# Antibody Fv design against a Paenibacillus woosongensis carrier domain-containing protein

The target is a carrier domain-containing protein from Paenibacillus woosongensis, possibly a single domain of it: MDMRRIVLELIEKVLESQNSLNPDENLVDQGLDSIKTIQFIVQLEEKIGITIADDDLLMENFDRIEKIISLIDKNLVK

The starting Fv, with heavy and light chains each numbered sequentially: VH: QVQLQESGPELVKPGASVKISCKASGYDSTNNLDSWVKQSNGKSLEWIGIILDNSPFTNYNQKFKGKATLTVDQASSTAYMQLNSLTSEDSAVYYCVRLNLQNQPHGYWGQGTTLTVSS VL: DIVLTQSPSSIYASLGERVTLTCKASQDIRKVLNWFQQKPGKSPKTLIYRASNLADGVPSRFSGGGSGQDYSLTISSLEFEDIGIYYCLQLFALPWTFGGGTRLEIK

Predicted starting complex, target first:
């Protein structure tokens, strides 16, 4: 499973800005908000077949690619 | 322009349930997020939860889990909120708010539904 | 939960006056903050999104600014139709939370 590639593709899709994604920079500074995060979560859950727990739906869990990958790994083990 | 029409005022007894509707008209886009807000005493505002119009995704404010249930009928562009086990503390004005996930960013508000729970 | 504190609680101002409202967040919300207006007996209307962007159909006398924890809404020249209550709303994190409102009235 190439989770980093999947996450990058989905984040770029939801941001759909004219600017390239900088995967090492904060995603909120690149246009992510809670609405776009909800869109990302729905697409991610559909693609990977996981359910992210309500308690993990905090903006700070999604503001960096590495945090998103760690959250996915947490939910795949369960 | 999107216009949201909520169902009319409700007067109900404690312990009952009520279902408030919110019908959208005007520009009809996909990927809408419907949200519900409680306004108490004409001032205090609380977010209740969200539901998407084309996905089973929901998320509730912890305070309203078990109290509120959100559903959507895509075919009629109508969102619903059911409130259960009503008490006088549930008396408030309830607003639906619609946001589009693609175009963002500023929600359209319904006219509000006044709920009065009286013993 | 992120707490939004609005000040002042009420403003009494004259027509044509410049009016500034503030909203302070309990943590950095990175400009993910909206302002909306509720006129007496009317449904709310969004004025500003993401701290500084004017919503469609909102007069240019409205503007927003700020960053981090500190945000403001400015009306450059007050008009009669601006009477109402103004709220801030953060969309940075769930649960979404509102400020307590600022009531704007004409002297």

All structures and binding outcomes here are computed, and none has been measured.

Step 1. Light L94Y, in CDR-L3, is predicted to diminish binding. The leucine only grazes target L57, whereas the tyrosine lies against target S34 and I38. More contact brings no benefit here, perhaps because the ring is too bulky to fit comfortably beside that helix. The starting design remains the template.

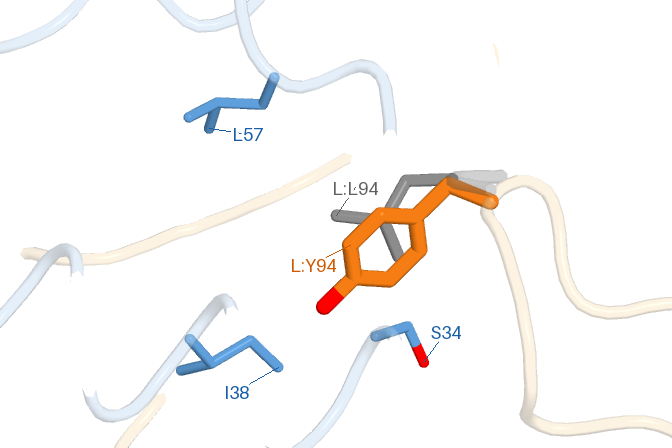
Light L94Y near target S34, I38 and L57, with the old side chain gray, the new one orange and target residues blue. The close-ups each come from a single predicted structure, whose polar contacts are dashed; some don't hold up in repeat predictions, and the text doesn't count them.

Step 2. With heavy P105Y, in CDR-H3, computed binding goes up. The proline has no persistent contact, but the tyrosine hydrogen-bonds to target D33 and packs against both D33 and I35. Tyrosine probably suits this spot because it offers a hydroxyl to the acid and a ring to its hydrophobic neighbor. Heavy N59 also gains a hydrogen bond to target D54. This variant becomes the template.

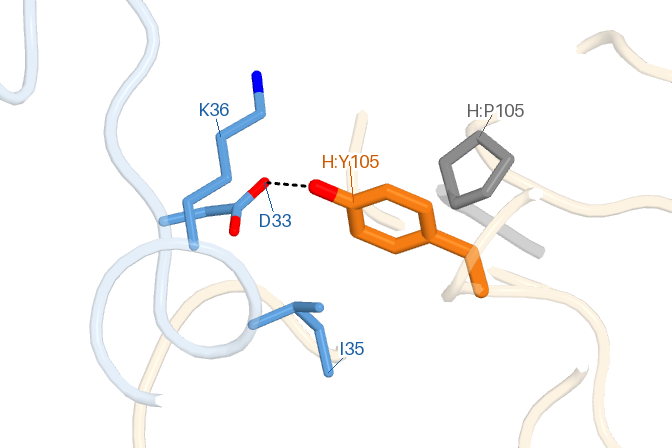
Heavy P105Y beside target D33, I35 and K36.

Step 3. Combining heavy F57Y, heavy Y105L and light R30D gives a poorer predicted binder. In CDR-H2, heavy Y57 keeps target I38, I41 and L57 but loses V42. Heavy L105 gives up the tyrosine's contacts with target D33 and I35, and light D30, its charge reversed, loses a salt bridge to target D29. Heavy N59 and K65 also release target D54. These losses seem to outweigh new packing of heavy L52 and L101 against target I38, and the template stands.

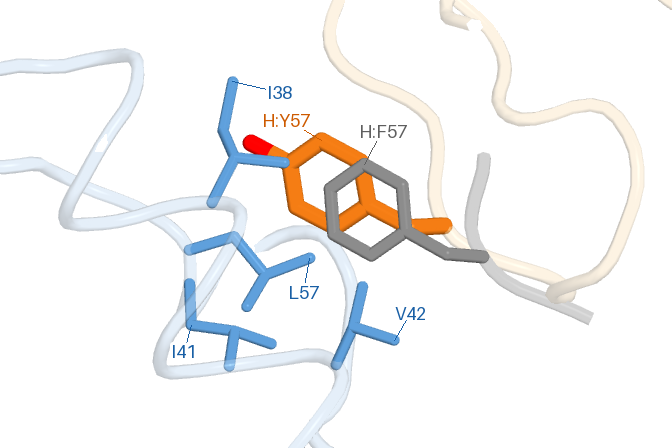
Heavy F57Y with target I38, I41, V42 and L57.

Step 4. Heavy I50V and F57L, both in CDR-H2, are together predicted to boost binding. Both smaller side chains give up target I38, and heavy L57 also leaves target V42 while keeping target I41 and L57. Elsewhere, heavy S55 gains a hydrogen bond to target E45 and light W96 reaches target I38. Less bulk may let the surrounding loops settle better, though neither replacement can be credited alone. Both enter the template.

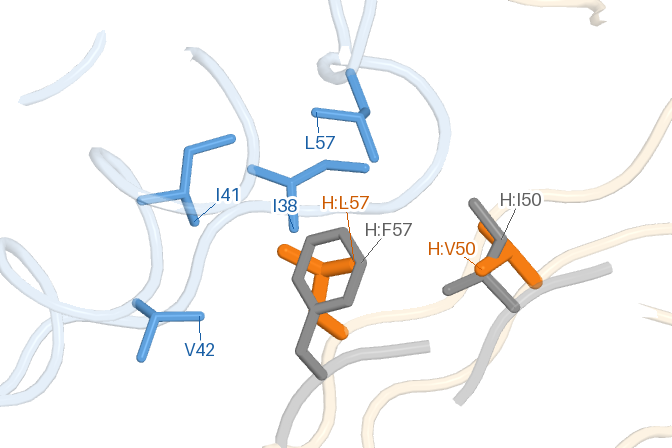
Heavy F57L and I50V facing target I38, I41, V42 and L57.

Step 5. Predicted affinity is much lower with heavy L101R, light F92V and light L94Q. Heavy L101 rests against target I38 and Q39, with a backbone hydrogen bond to Q39, and arginine keeps none of this. Light V92 retains its contacts with target D33 and S34 but no longer reaches V28, while light Q94 trades target L57 for M59. The binder shifts on the target, and heavy S55 and N59 lose their hydrogen bonds, so the cause is hard to localize. Nothing is carried forward.

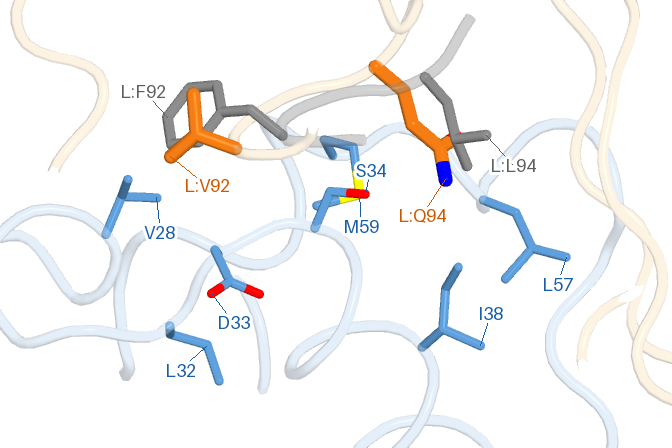
Light F92V and L94Q among target V28, D33, S34, L57 and M59.

Step 6. Heavy T58I with heavy H106N leaves computed binding about the same. Heavy position 58 only brushes target D54 and L57 with either side chain, and heavy position 106 makes no lasting contact before or after. Both appear peripheral, and the template is unchanged.

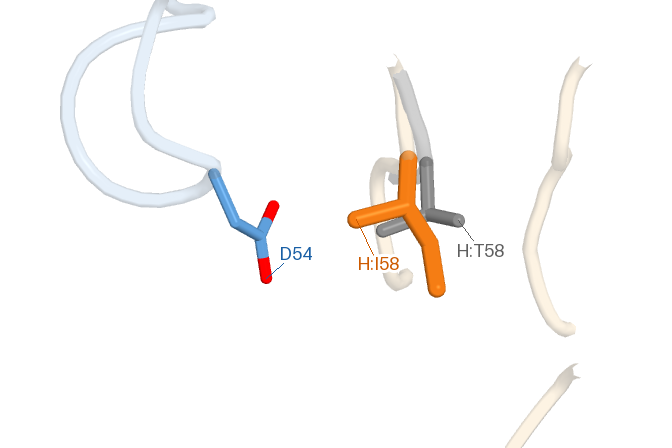
Heavy T58I near target D54.

Step 7. Heavy N31T, in CDR-H1, is computed to be neutral. The asparagine's marginal contact with target V42 disappears with threonine, which suggests it contributes little. The template keeps the asparagine.

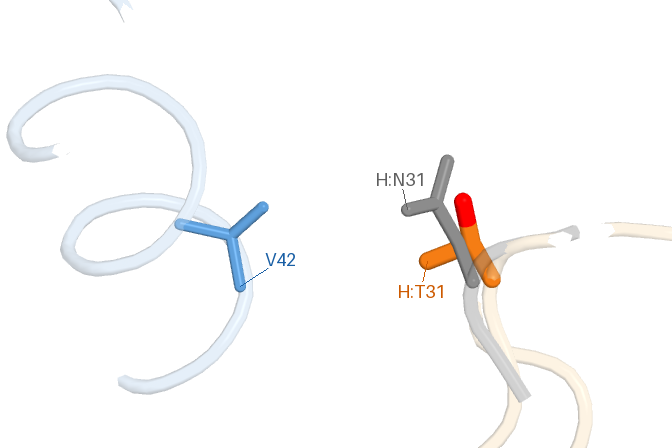
Heavy N31T and target V42.

Step 8. With heavy S55T, N59L and L101V, predicted affinity hardly moves. The first two replacements lose hydrogen bonds to target E45 and D54, although heavy L59 keeps target L57 and adds I38. Heavy V101 withdraws from target I38 and Q39, and heavy Q104 takes over Q39 with packing and a hydrogen bond. Heavy K65 also loses its salt bridge to target D55. Gains and losses plausibly cancel, and the set is not adopted.

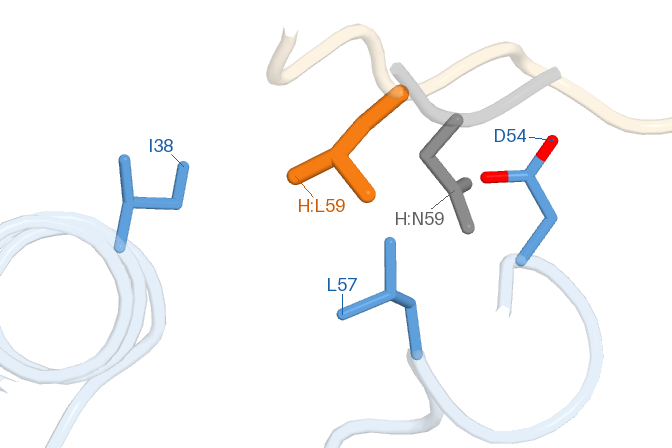
Heavy N59L alongside target I38, D54 and L57.

Step 9. Pairing heavy T58I with light K31N makes no appreciable difference to computed binding. Heavy I58, like the threonine, just skims target D54 and L57, and light position 31 stays off the target as lysine or asparagine. Heavy Y105 loses its packing against target D33, as does light R30 against target V28, at no evident cost. The template stays as it is.

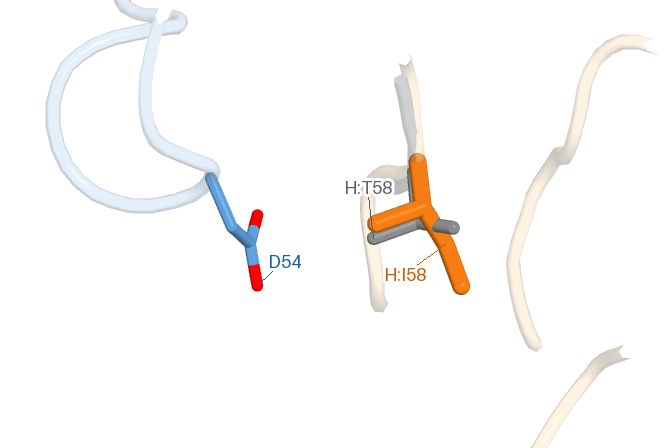
Heavy T58I shown with target D54.

Step 10. Heavy S55K plus light L91F is computed to be unfavorable. A lysine might be expected to pair with target E45 or E46, but it makes only glancing contact, and the serine's hydrogen bond to E45 is lost. Light F91 preserves the backbone hydrogen bond to target S34 and adds packing against I35. Meanwhile, heavy L52 comes off target V42 and light W96 off target I38. The missing hydrogen bond or crowding by the ring could be responsible, and neither replacement is kept.

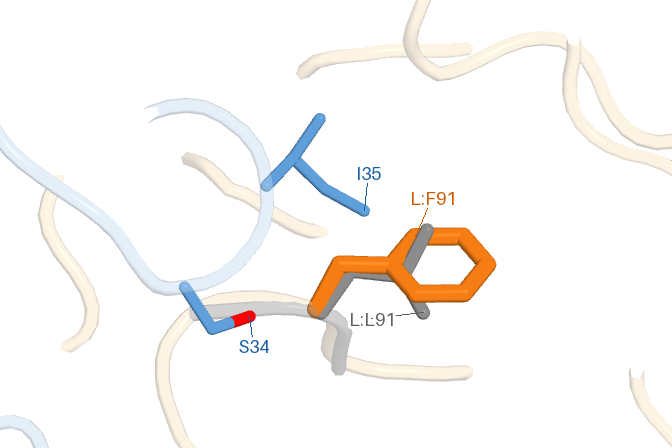
Light L91F next to target S34 and I35.

Step 11. Heavy G107L, in CDR-H3, gives an essentially equivalent predicted binder. Neither glycine nor leucine engages the target. Packing lapses between heavy L57 and target I41, and between light W96 and target I38, apparently without much consequence. Glycine stays in the template.

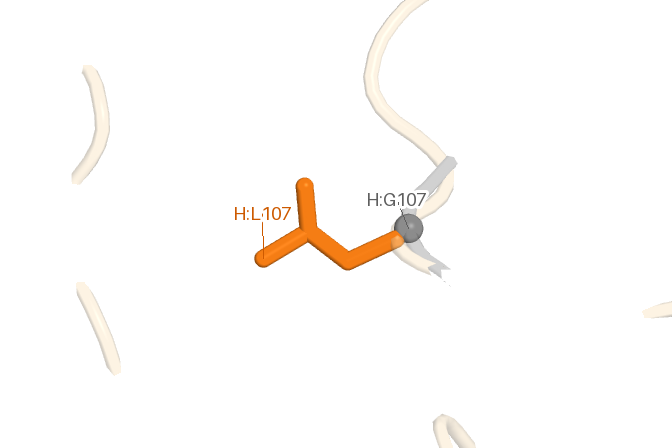
Heavy G107L, with no target residue near enough to draw.

Step 12. Computed binding goes down sharply with heavy L101N and Y105R. In the template, the leucine covers target I38 and Q39, and the tyrosine holds target D33 and I35. The variant cannot be placed reliably on the target, so there are no new contacts to interpret. Putting two strongly polar side chains where the binder meets these isoleucines is a possible cause. The template is retained.

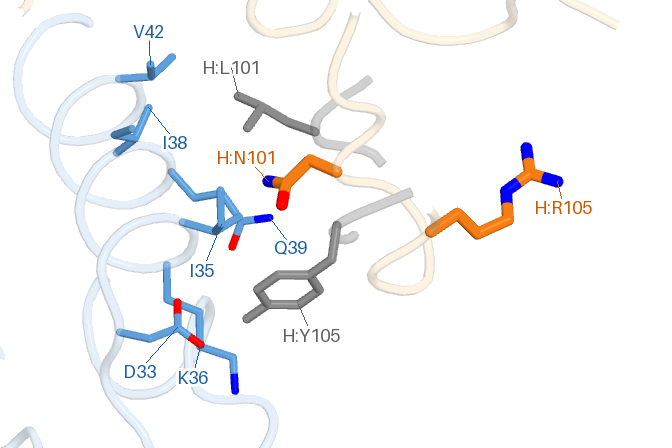
Heavy L101N and Y105R laid onto the template's pose, near target D33, I35, I38 and Q39.

Step 13. Heavy Y105I, light R30Y and light F92H together make a far poorer predicted binder. Heavy I105 loses target D33 and I35, so hydrophobicity alone seems insufficient there. Light H92 keeps the main-chain hydrogen bond with target S34 but lacks phenylalanine's packing against V28 and D33. Light Y30 stays on target V28 and exchanges the salt bridge to D29 for a hydrogen bond. A new salt bridge from light R50 to target D33 evidently fails to compensate, and all three replacements are dropped.

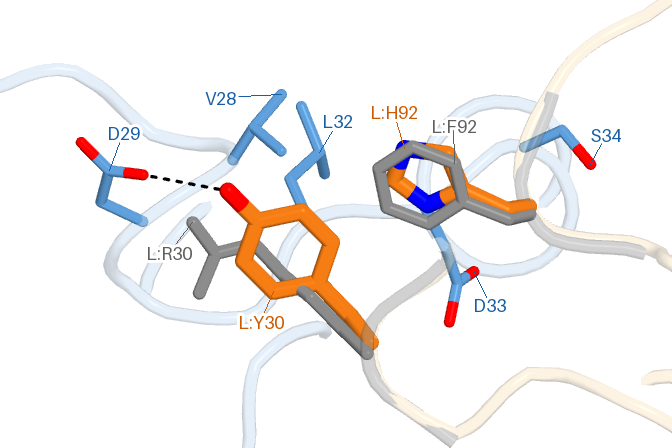
Light F92H and R30Y around target V28, D29, D33 and S34.

Step 14. Heavy L57F with heavy Y105N is predicted to diminish binding. The phenylalanine holds target I41 and L57 and adds I38, but the hydrogen bond from heavy S55 to target E45 disappears. Heavy N105 makes none of the tyrosine's contacts, probably because it is too short, while light R50 again pairs with target D33. The variant undoes contacts gained in steps 2 and 4, and the template is unchanged.

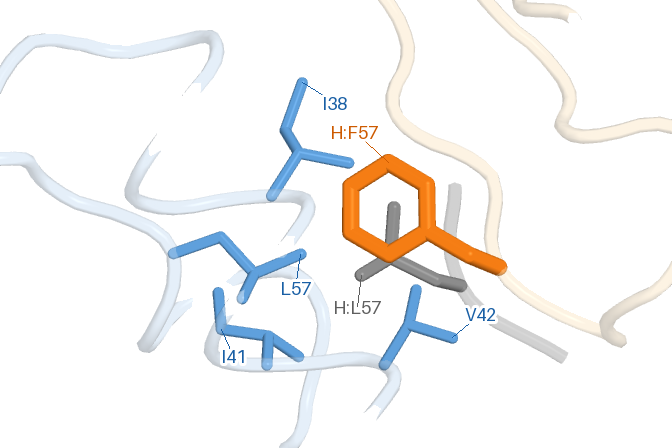
Heavy L57F against target I38, I41, V42 and L57.

Step 15. The combination of heavy L33I, heavy L57M and light L91Y is computed to be strongly unfavorable. Heavy position 33 switches from target I38 to I35, and light Y91 also meets I35 while keeping its backbone hydrogen bond to target S34. Heavy M57 adds target I38 and V42 to the leucine's contacts, and heavy L101 loses its backbone hydrogen bond to target Q39. Crowding around target I35 is conceivable, but the contacts do not explain so large a drop. The template stands.

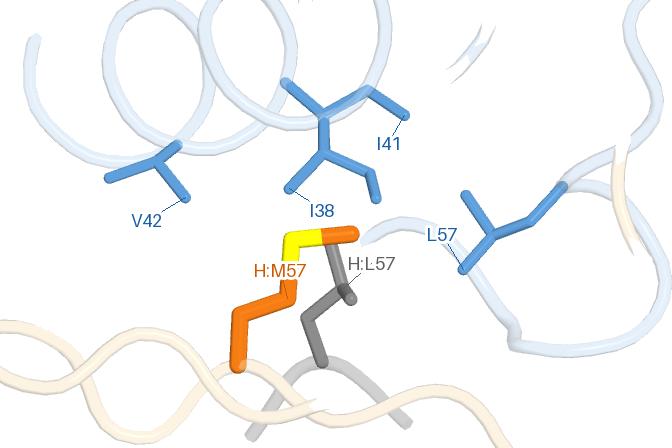
Heavy L57M beside target I38, I41, V42 and L57.

Step 16. Predicted affinity is higher with heavy L99H, heavy L101M and light R30Y. Heavy H99 leaves target I35, heavy M101 leaves target I38 and Q39, and light W96 also loses I38. As in step 8, heavy Q104 picks up a hydrogen bond to target Q39. Light Y30 lies against target V28 and hydrogen-bonds to D29 in place of arginine's salt bridge. Tyrosine may suit this pairing of a hydrophobic residue and an acid, but the contacts do not clearly account for the gain, and no replacement is isolated. All three join the template.

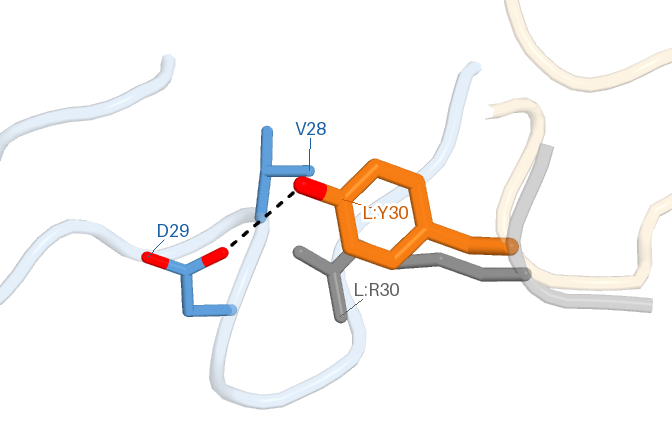
Light R30Y with target V28 and D29.

Step 17. With heavy L57F, heavy Y105Q and light Y30R, computed binding goes down steeply. Heavy F57 keeps target I38 but trades I41 and L57 for V42, and heavy Q105 loses target D33 and I35. Light R30 restores the salt bridge to target D29 and touches N26 as well as V28. The Fv moves on the target, gaining a few contacts but losing the hydrogen bonds from heavy S55 to target E45 and from heavy N59 to the backbone of target D54. The resemblance to step 14 points toward the heavy-chain pair, and none of the three is kept.

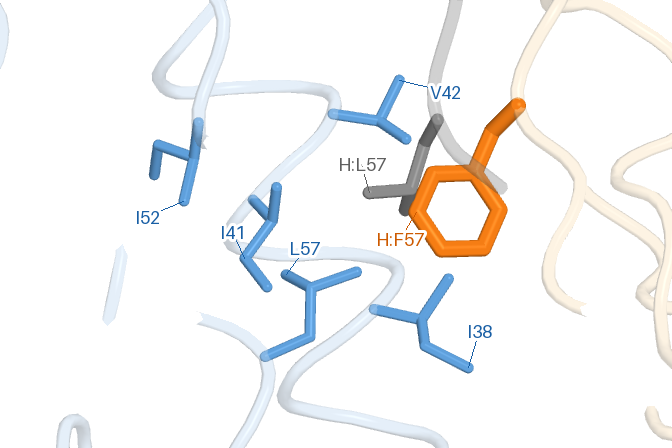
Heavy L57F among target I38, I41, V42, I52 and L57.

The best design is the template from step 16, a far better predicted binder than the start, with a confidently modelled interface. It carries heavy I50V, F57L, L99H, L101M and P105Y, together with light R30Y: VH: QVQLQESGPELVKPGASVKISCKASGYDSTNNLDSWVKQSNGKSLEWIGVILDNSPLTNYNQKFKGKATLTVDQASSTAYMQLNSLTSEDSAVYYCVRHNMQNQYHGYWGQGTTLTVSS VL: DIVLTQSPSSIYASLGERVTLTCKASQDIYKVLNWFQQKPGKSPKTLIYRASNLADGVPSRFSGGGSGQDYSLTISSLEFEDIGIYYCLQLFALPWTFGGGTRLEIK

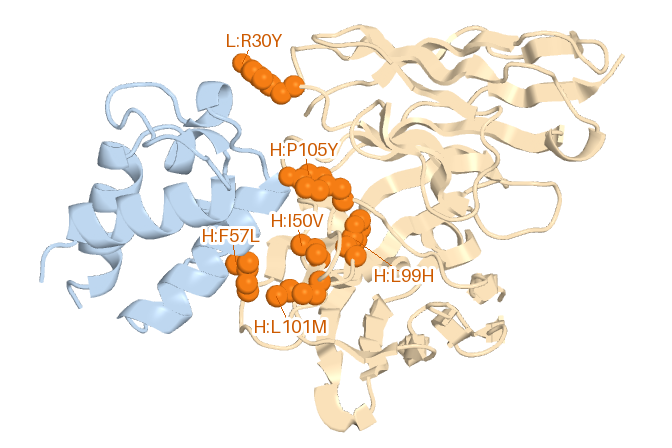
The whole final complex, with the target pale blue, the binder pale orange and side chains that differ from the start as orange spheres.

The predictions most clearly favor tyrosine at heavy 105, where it can both hydrogen-bond to target D33 and cover I35. This is the only gain traced to a single replacement. Every variant with leucine, isoleucine, asparagine, glutamine or arginine there has lower predicted affinity, though each carries other changes. At heavy 57, facing target I38, I41 and L57, the predictions favor leucine, introduced together with valine at heavy 50, over combinations containing an aromatic ring or methionine.

On the light chain, the favored arrangement has F92 against target V28 and D33, L94 against target L57, and W96 against target I35. Target S34 is hydrogen-bonded by light W96 and the backbones of light L91 and F92. Light Y30 meets target V28 and D29, although its own contribution is uncertain. The heavy chain supplies further polar partners: S55 for target E45, N59 for D54, Q104 for Q39, and the positively charged K65 for D54 and D55. Some of these appear exchangeable for other contacts.

The predictions argue against tyrosine at light 94 and, on the weaker evidence of combined replacements, against aromatic rings at light 91, smaller side chains at light 92, and arginine or asparagine at heavy 101. The replacements tried at heavy 31, 58, 106 and 107 and at light 31 make little computed difference. Overall, the predictions favor moderately sized hydrophobic side chains along the target's I35 to V42 helix, with hydrogen-bonding or positively charged partners for the acids around it.